# Nanobody changes against phosphinothricin N-acetyltransferase

Target, phosphinothricin N-acetyltransferase: MTVRPATTADLGTVADIYAHYVRSGVATFEVDPPTRDELSSRLGGVTAVGLPYLVAEIDGQVAGYAYCAPWKTRPAYRFTVEDSVYVAPHATGRGIGGALLDALLDHCAAAGIRQVIAVIVDADATGSLTLHRQRGFVDAGRLSAVGFKHGRWLDTILLQRTL

Starting nanobody, numbered sequentially: QVQLQESGGGLVQAGGSLRLSCAASERLSFIKPMGWYRQAPGKEREFVATIDIADVLKYADSVKGRFTISRDNAKNTVYLQMNSLKPEDTAVYYCAAVLIRDLFIIIYWGQGTQVTVSS

Structure prediction before any mutation:
Amino acid sequence: MTVRPATTADLGTVADIYAHYVRSGVATFEVDPPTRDELSSRLGGVTAVGLPYLVAEIDGQVAGYAYCAPWKTRPAYRFTVEDSVYVAPHATGRGIGGALLDALLDHCAAAGIRQVIAVIVDADATGSLTLHRQRGFVDAGRLSAVGFKHGRWLDTILLQRTL
Amino acid sequence: QVQLQESGGGLVQAGGSLRLSCAASERLSFIKPMGWYRQAPGKEREFVATIDIADVLKYADSVKGRFTISRDNAKNTVYLQMNSLKPEDTAVYYCAAVLIRDLFIIIYWGQGTQVTVSS
């Protein structure tokens, strides 16, 4: 397994992975999958500000991706980011999320980031919660019924890691 | 959406100079870095120079000492002064601006302006 920076050549697979979670899950609050051009613009935005956008390869195939983005727009937040980690549905339970998150945290620390936030929808979230808690994230709050997707009101759990 | 308009490209002899400009055609509510990228035929788009919100300047090694990025905040315009031009600088030059829109950090591109350096 190799964790490396994403390129635009990876975005077909990234789009497929994300579209699964957009359409059939609640792990993201997007309701329509972004186009490949939109994903390219997102990749370019993240890398242009010096933040990591990574893929995990197994046997030459991308099996997951992860990135960080600014937590909020105001300049005082510039040392705080939110992480996002997505593993291909057929590749879960193989340590891919952990490898991606470890690499993200290393890259963020090298970029001068002080705080990493995870926002996890509390529905079938055991894997994501365990992944983050095992990597030094601590509970930072719960927001009740802040999302609505697939006919359900959904809570989010906030986790925080100091770097 | 933000639109970026490049100008100042053209044909120039090796050793010559050009100045590129990039103006935003709409108001920007928040600007992260703006900058310049280039793409030569058959090659991937590559970084040239950026200027960020704190006026920190960054340059590709291949252009350091020859190119200078600057901006006029009142006009929402970024400039690339290109001196001592070489044939290998021949490319389409794209203005880029990074903005936070909704929940995402997004890079936006201009249409590109051709720079051709003849020997």

All structures and binding changes described here were computed, not measured.

## Round 1: I100F

I100F, in the binder's CDR3, was expected to strengthen the complex, and this variant became the running best. Both isoleucine and phenylalanine rested against target Pro70 and Thr73. With the partners unchanged, the ring may simply have fitted that surface better in this version of the loop.

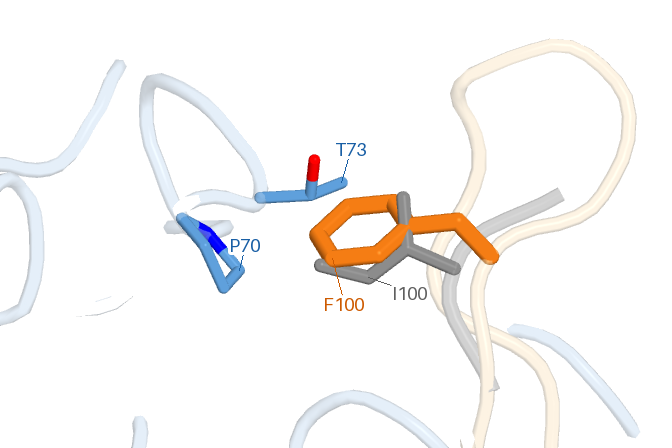
I100F beside target Pro70 and Thr73, with the old side chain gray, the new one orange and target residues blue. These views use one predicted model apiece and draw its polar contacts as dashes; the discussion ignores those that don't recur across predictions.

## Round 2: F100L

The binder with F100L was predicted to bind far less avidly than the running best, so Phe100 stayed. Phenylalanine had covered target Pro70 and Thr73, whereas the leucine variant could not be placed reliably on the target. That left no new contacts to explain the loss.

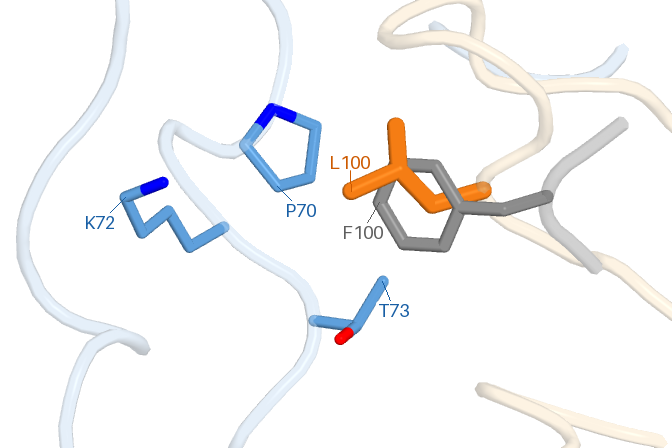
F100L with target Pro70, Lys72 and Thr73.

## Round 3: I107N

Predicted affinity for the I107N variant fell sharply, and the change was dropped. Ile107, in CDR3, had formed a backbone-to-backbone hydrogen bond with target Ser41 and lain against Ser41 and Gly44 on a helix. The asparagine variant gave no dependable pose. Glycine leaves a helix surface exposed, and a nonpolar side chain probably covered it better than an amide could.

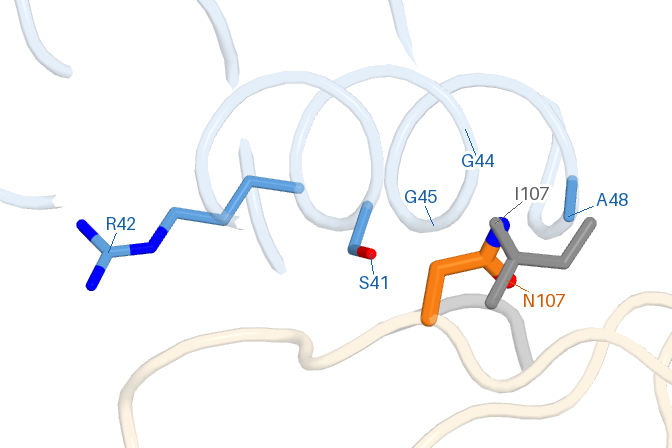
I107N with target Ser41, Gly44 and Gly45.

## Round 4: L103G

L103G was expected to stabilize the complex and was carried forward. Neither residue at this CDR3 position touched the target consistently, so contacts did not explain the gain. Glycine permits backbone angles that other residues resist, which may have helped the loop settle.

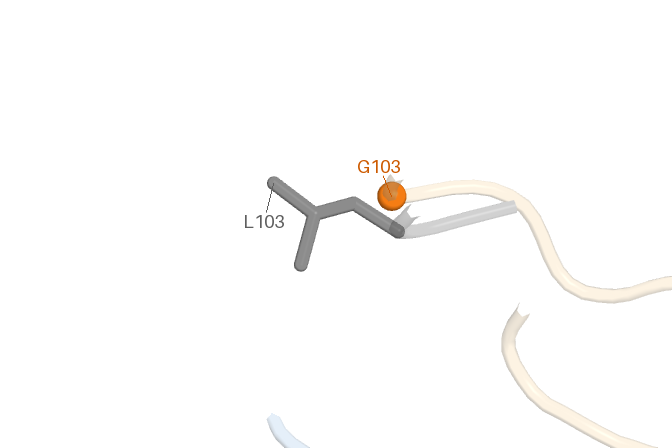
L103G, with no target residue near enough to draw.

## Round 5: F100Y and F104M

With F100Y and F104M together, the binder was modelled as binding less avidly than the running best, and neither change was kept. Tyr100 still met target Pro70 and Thr73, while Met104, also in CDR3, retained phenylalanine's contacts with target Glu30 and Arg42. The added hydroxyl, the lost ring or both could have been responsible.

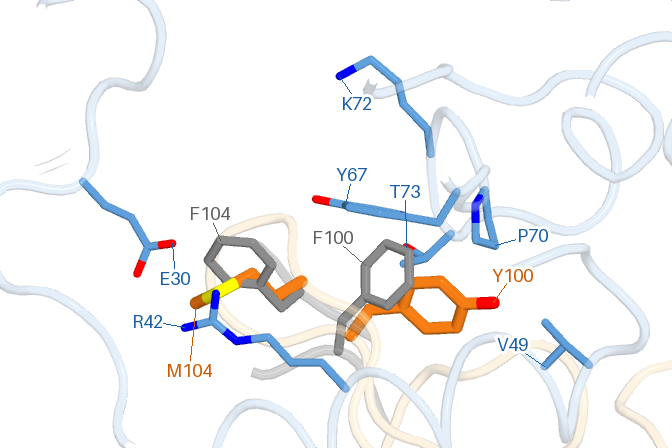
F100Y and F104M with target residues including Glu30, Arg42, Pro70 and Thr73.

## Round 6: F104H

Predicted affinity went down with F104H, so Phe104 remained. Histidine kept the contact with target Arg42 but lost Glu30. Charged side chains have nonpolar stretches too, and a phenyl ring may have spanned these better than the smaller, more polar imidazole.

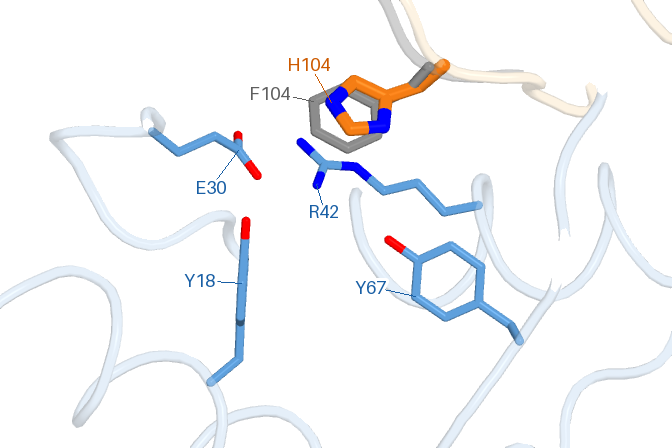
F104H with target Tyr18, Glu30, Arg42 and Tyr67.

## Round 7: P33L

P33L, in CDR1, was expected to strengthen the complex and joined the running best. Proline had sat against target Val49, while leucine only grazed target Ala48, so direct contact did not account for the improvement. Removing proline's backbone constraint may have let CDR1 adjust.

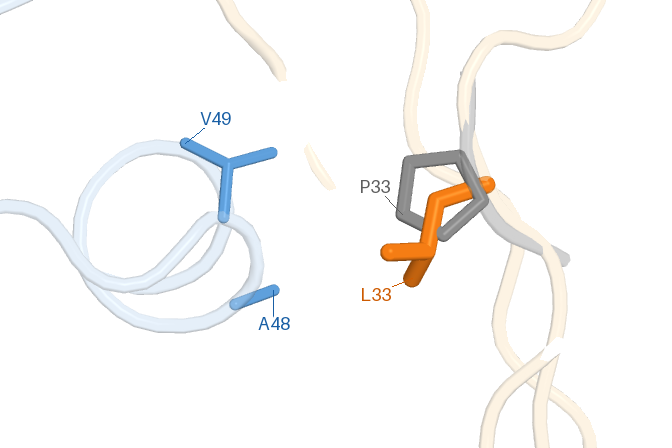
P33L with target Ala48 and Val49.

## Round 8: V98M

The V98M binder was predicted to bind much less avidly than the running best and was set aside. Val98, near the start of CDR3, had lightly brushed target Gly45, Ala48 and Val49. Methionine made firmer contact with Ala48, but its extra length may have disturbed the loop's seating on that helix.

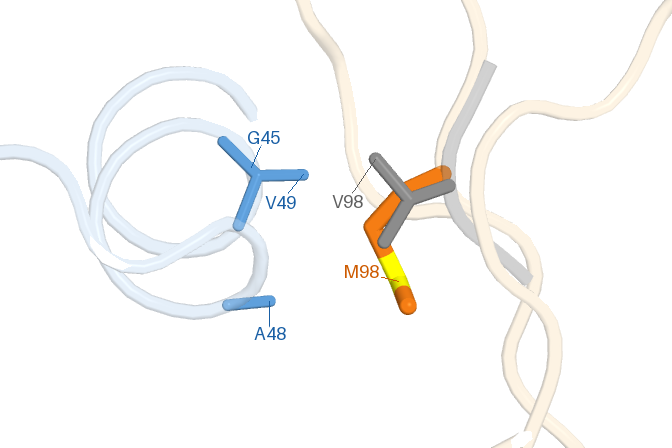
V98M with target Gly45, Ala48 and Val49.

## Round 9: V98Y

Computed affinity dropped steeply with V98Y, and Val98 was retained. Valine's light touch on target Gly45, Ala48 and Val49 gave way to a complex with no trustworthy arrangement. Taken with methionine, this suggested little room for a larger side chain.

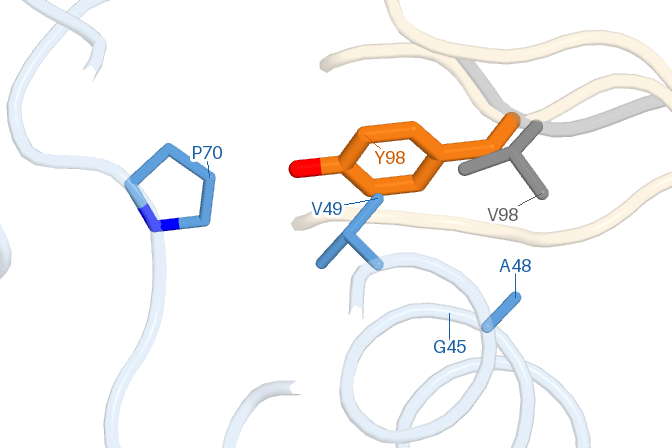
V98Y with target Gly45, Ala48, Val49 and Pro70.

## Round 10: K32Y and I106T

Together, K32Y and I106T were expected to strengthen the complex, and both were carried forward. In CDR1, Lys32 had contacted target Val49; tyrosine kept that contact and reached target Pro70 and Thr73 as well. In CDR3, Thr106 met target Ser41 and Arg42 just as isoleucine had. Binder Phe100 also picked up target Trp71. The broad tyrosine ring plausibly bridged neighboring patches, although this round alone could not divide the credit.

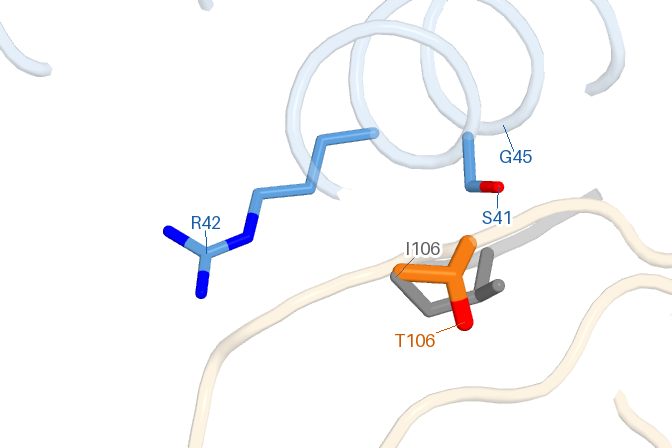
I106T with target Ser41, Arg42 and Gly45.

## Round 11: T106I

The binder with the reversal T106I was predicted to bind about as avidly as the running best, which kept Thr106. Either residue lay against target Ser41 and Arg42, though the reversal cost binder Phe100 its contacts with target Trp71 and Lys72. Since undoing I106T mattered so little, K32Y probably supplied the previous gain.

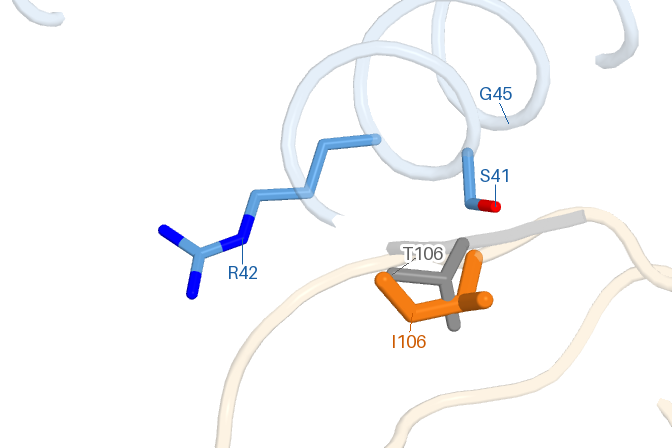
T106I with target Ser41, Arg42 and Gly45.

## Round 12: V98H

Predicted affinity for V98H fell a long way, and the change was discarded. Valine had skimmed target Gly45, Ala48 and Val49, but the histidine variant had no reliable placement. Methionine, tyrosine and histidine differ chemically yet are all larger than valine, making bulk, or the loss of valine's branched shape, a likely common problem.

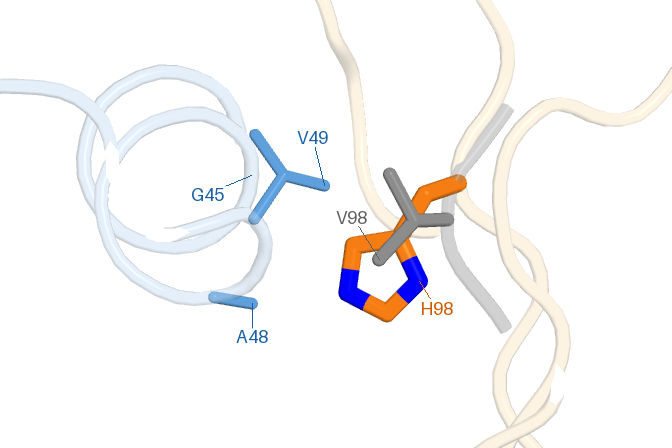
V98H with target Gly45, Ala48 and Val49.

## Round 13: I107T

I107T was expected to weaken the complex greatly, so Ile107 stayed. Threonine preserved the backbone-to-backbone bond with target Ser41 and the packing on Gly44, and added hydrogen bonds to the backbone of target Gly44 and Gly45. However, it gave up packing against Ser41 and a further hydrogen bond to that residue. Binder Phe100 also lost target Trp71 and Lys72, and binder Thr106 lost target Arg42, while binder Val98 gained target Gly45.

Polar groups must shed water to bond across an interface, so new hydrogen bonds need not repay lost packing. As with asparagine, the result pointed to a need for nonpolar coverage here.

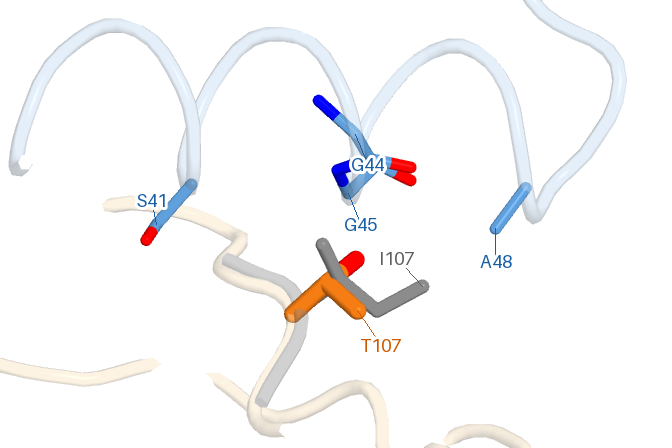
I107T with target Ser41, Gly44, Gly45 and Ala48.

## Round 14: F100V

The F100V binder was modelled as binding about as avidly as the running best, and Phe100 was kept. Phenylalanine had stretched across target Pro70, Trp71, Lys72 and Thr73, whereas valine reached only Thr73. Elsewhere, binder Val98 settled onto target Gly45 and binder Thr106 lost target Arg42. The ring's wide coverage was apparently dispensable in this background.

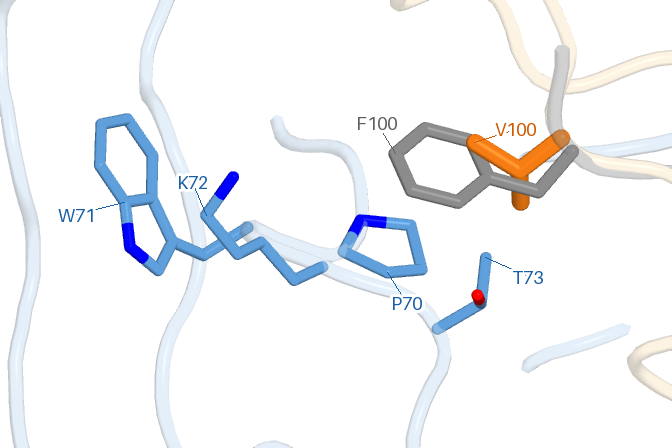
F100V with target Pro70, Trp71, Lys72 and Thr73.

## Round 15: F100L

Predicted affinity went up with F100L, and this variant became the running best. Leucine held target Pro70 and Lys72 while releasing Trp71 and Thr73. Binder Val98 gained target Gly45 and binder Ile105 gained target Ala69, although binder Thr106 lost target Arg42.

The same change had fared far worse in round 2, before L103G, P33L, K32Y and I106T. Perhaps, with binder Tyr32 now covering target Pro70 and Thr73, leucine let CDR3 sit more snugly, but no variant isolated the cause.

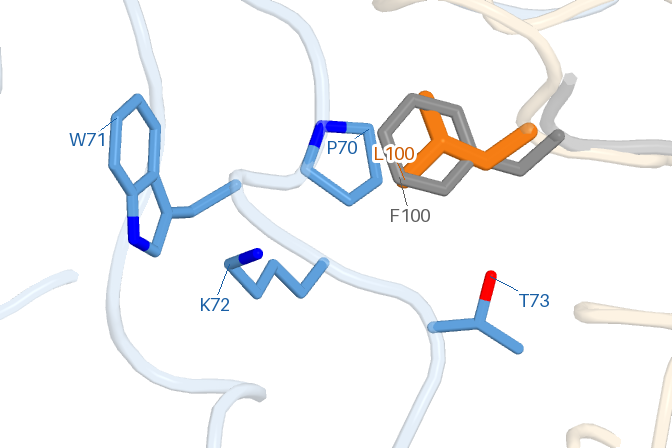
F100L with target Pro70, Trp71, Lys72 and Thr73.

## Round 16: F30Y

F30Y was expected to leave the strength of the complex roughly unchanged and was not adopted. Both rings at this CDR1 position only grazed target Thr73, so the added hydroxyl probably had little to engage.

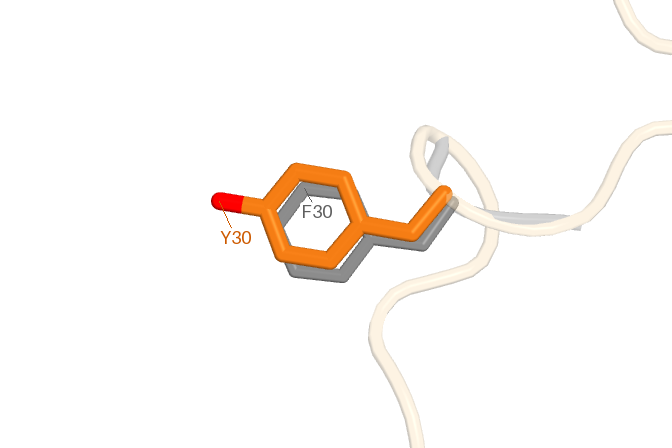
F30Y, with no target residue near enough to draw.

## The resulting design

The best design overall came from round 15. It carried K32Y, P33L, I100L, L103G and I106T relative to the start and was predicted to bind far better, with a confidently modelled interface.

Final sequence: QVQLQESGGGLVQAGGSLRLSCAASERLSFIYLMGWYRQAPGKEREFVATIDIADVLKYADSVKGRFTISRDNAKNTVYLQMNSLKPEDTAVYYCAAVLLRDGFITIYWGQGTQVTVSS

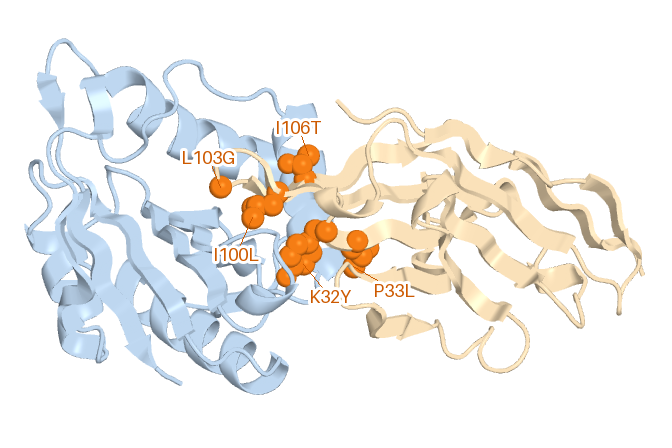
The final complex, with the target pale blue, the binder pale orange and side chains that differ from the start as orange spheres.

## What this target wants from a binder

The predictions favored a largely nonpolar CDR3 laid along the target helix spanning Ser41 to Val49. Binder Ile107 covered target Ser41 and Gly44 and supplied a backbone hydrogen bond, while compact Val98 fitted against target Gly45. Binder Phe104 suited target Glu30 and Arg42. Binder Ile105, never varied, linked the helix to target Ala69 and Pro70.

Around that core, the predictions favored binder Tyr32 across target Val49, Pro70 and Thr73, and binder Leu33, which ended up against Val49. Glycine was preferred to leucine at binder position 103, and the untested Ile53 in CDR2 met target Pro75. Binder position 106 accepted threonine or isoleucine, and position 30 phenylalanine or tyrosine.

On the binder, the predictions argued against larger residues at 98, polar ones at 107 and histidine at 104. They favored leucine at 100 only after other positions had changed, so that choice should be judged together with the surrounding loops.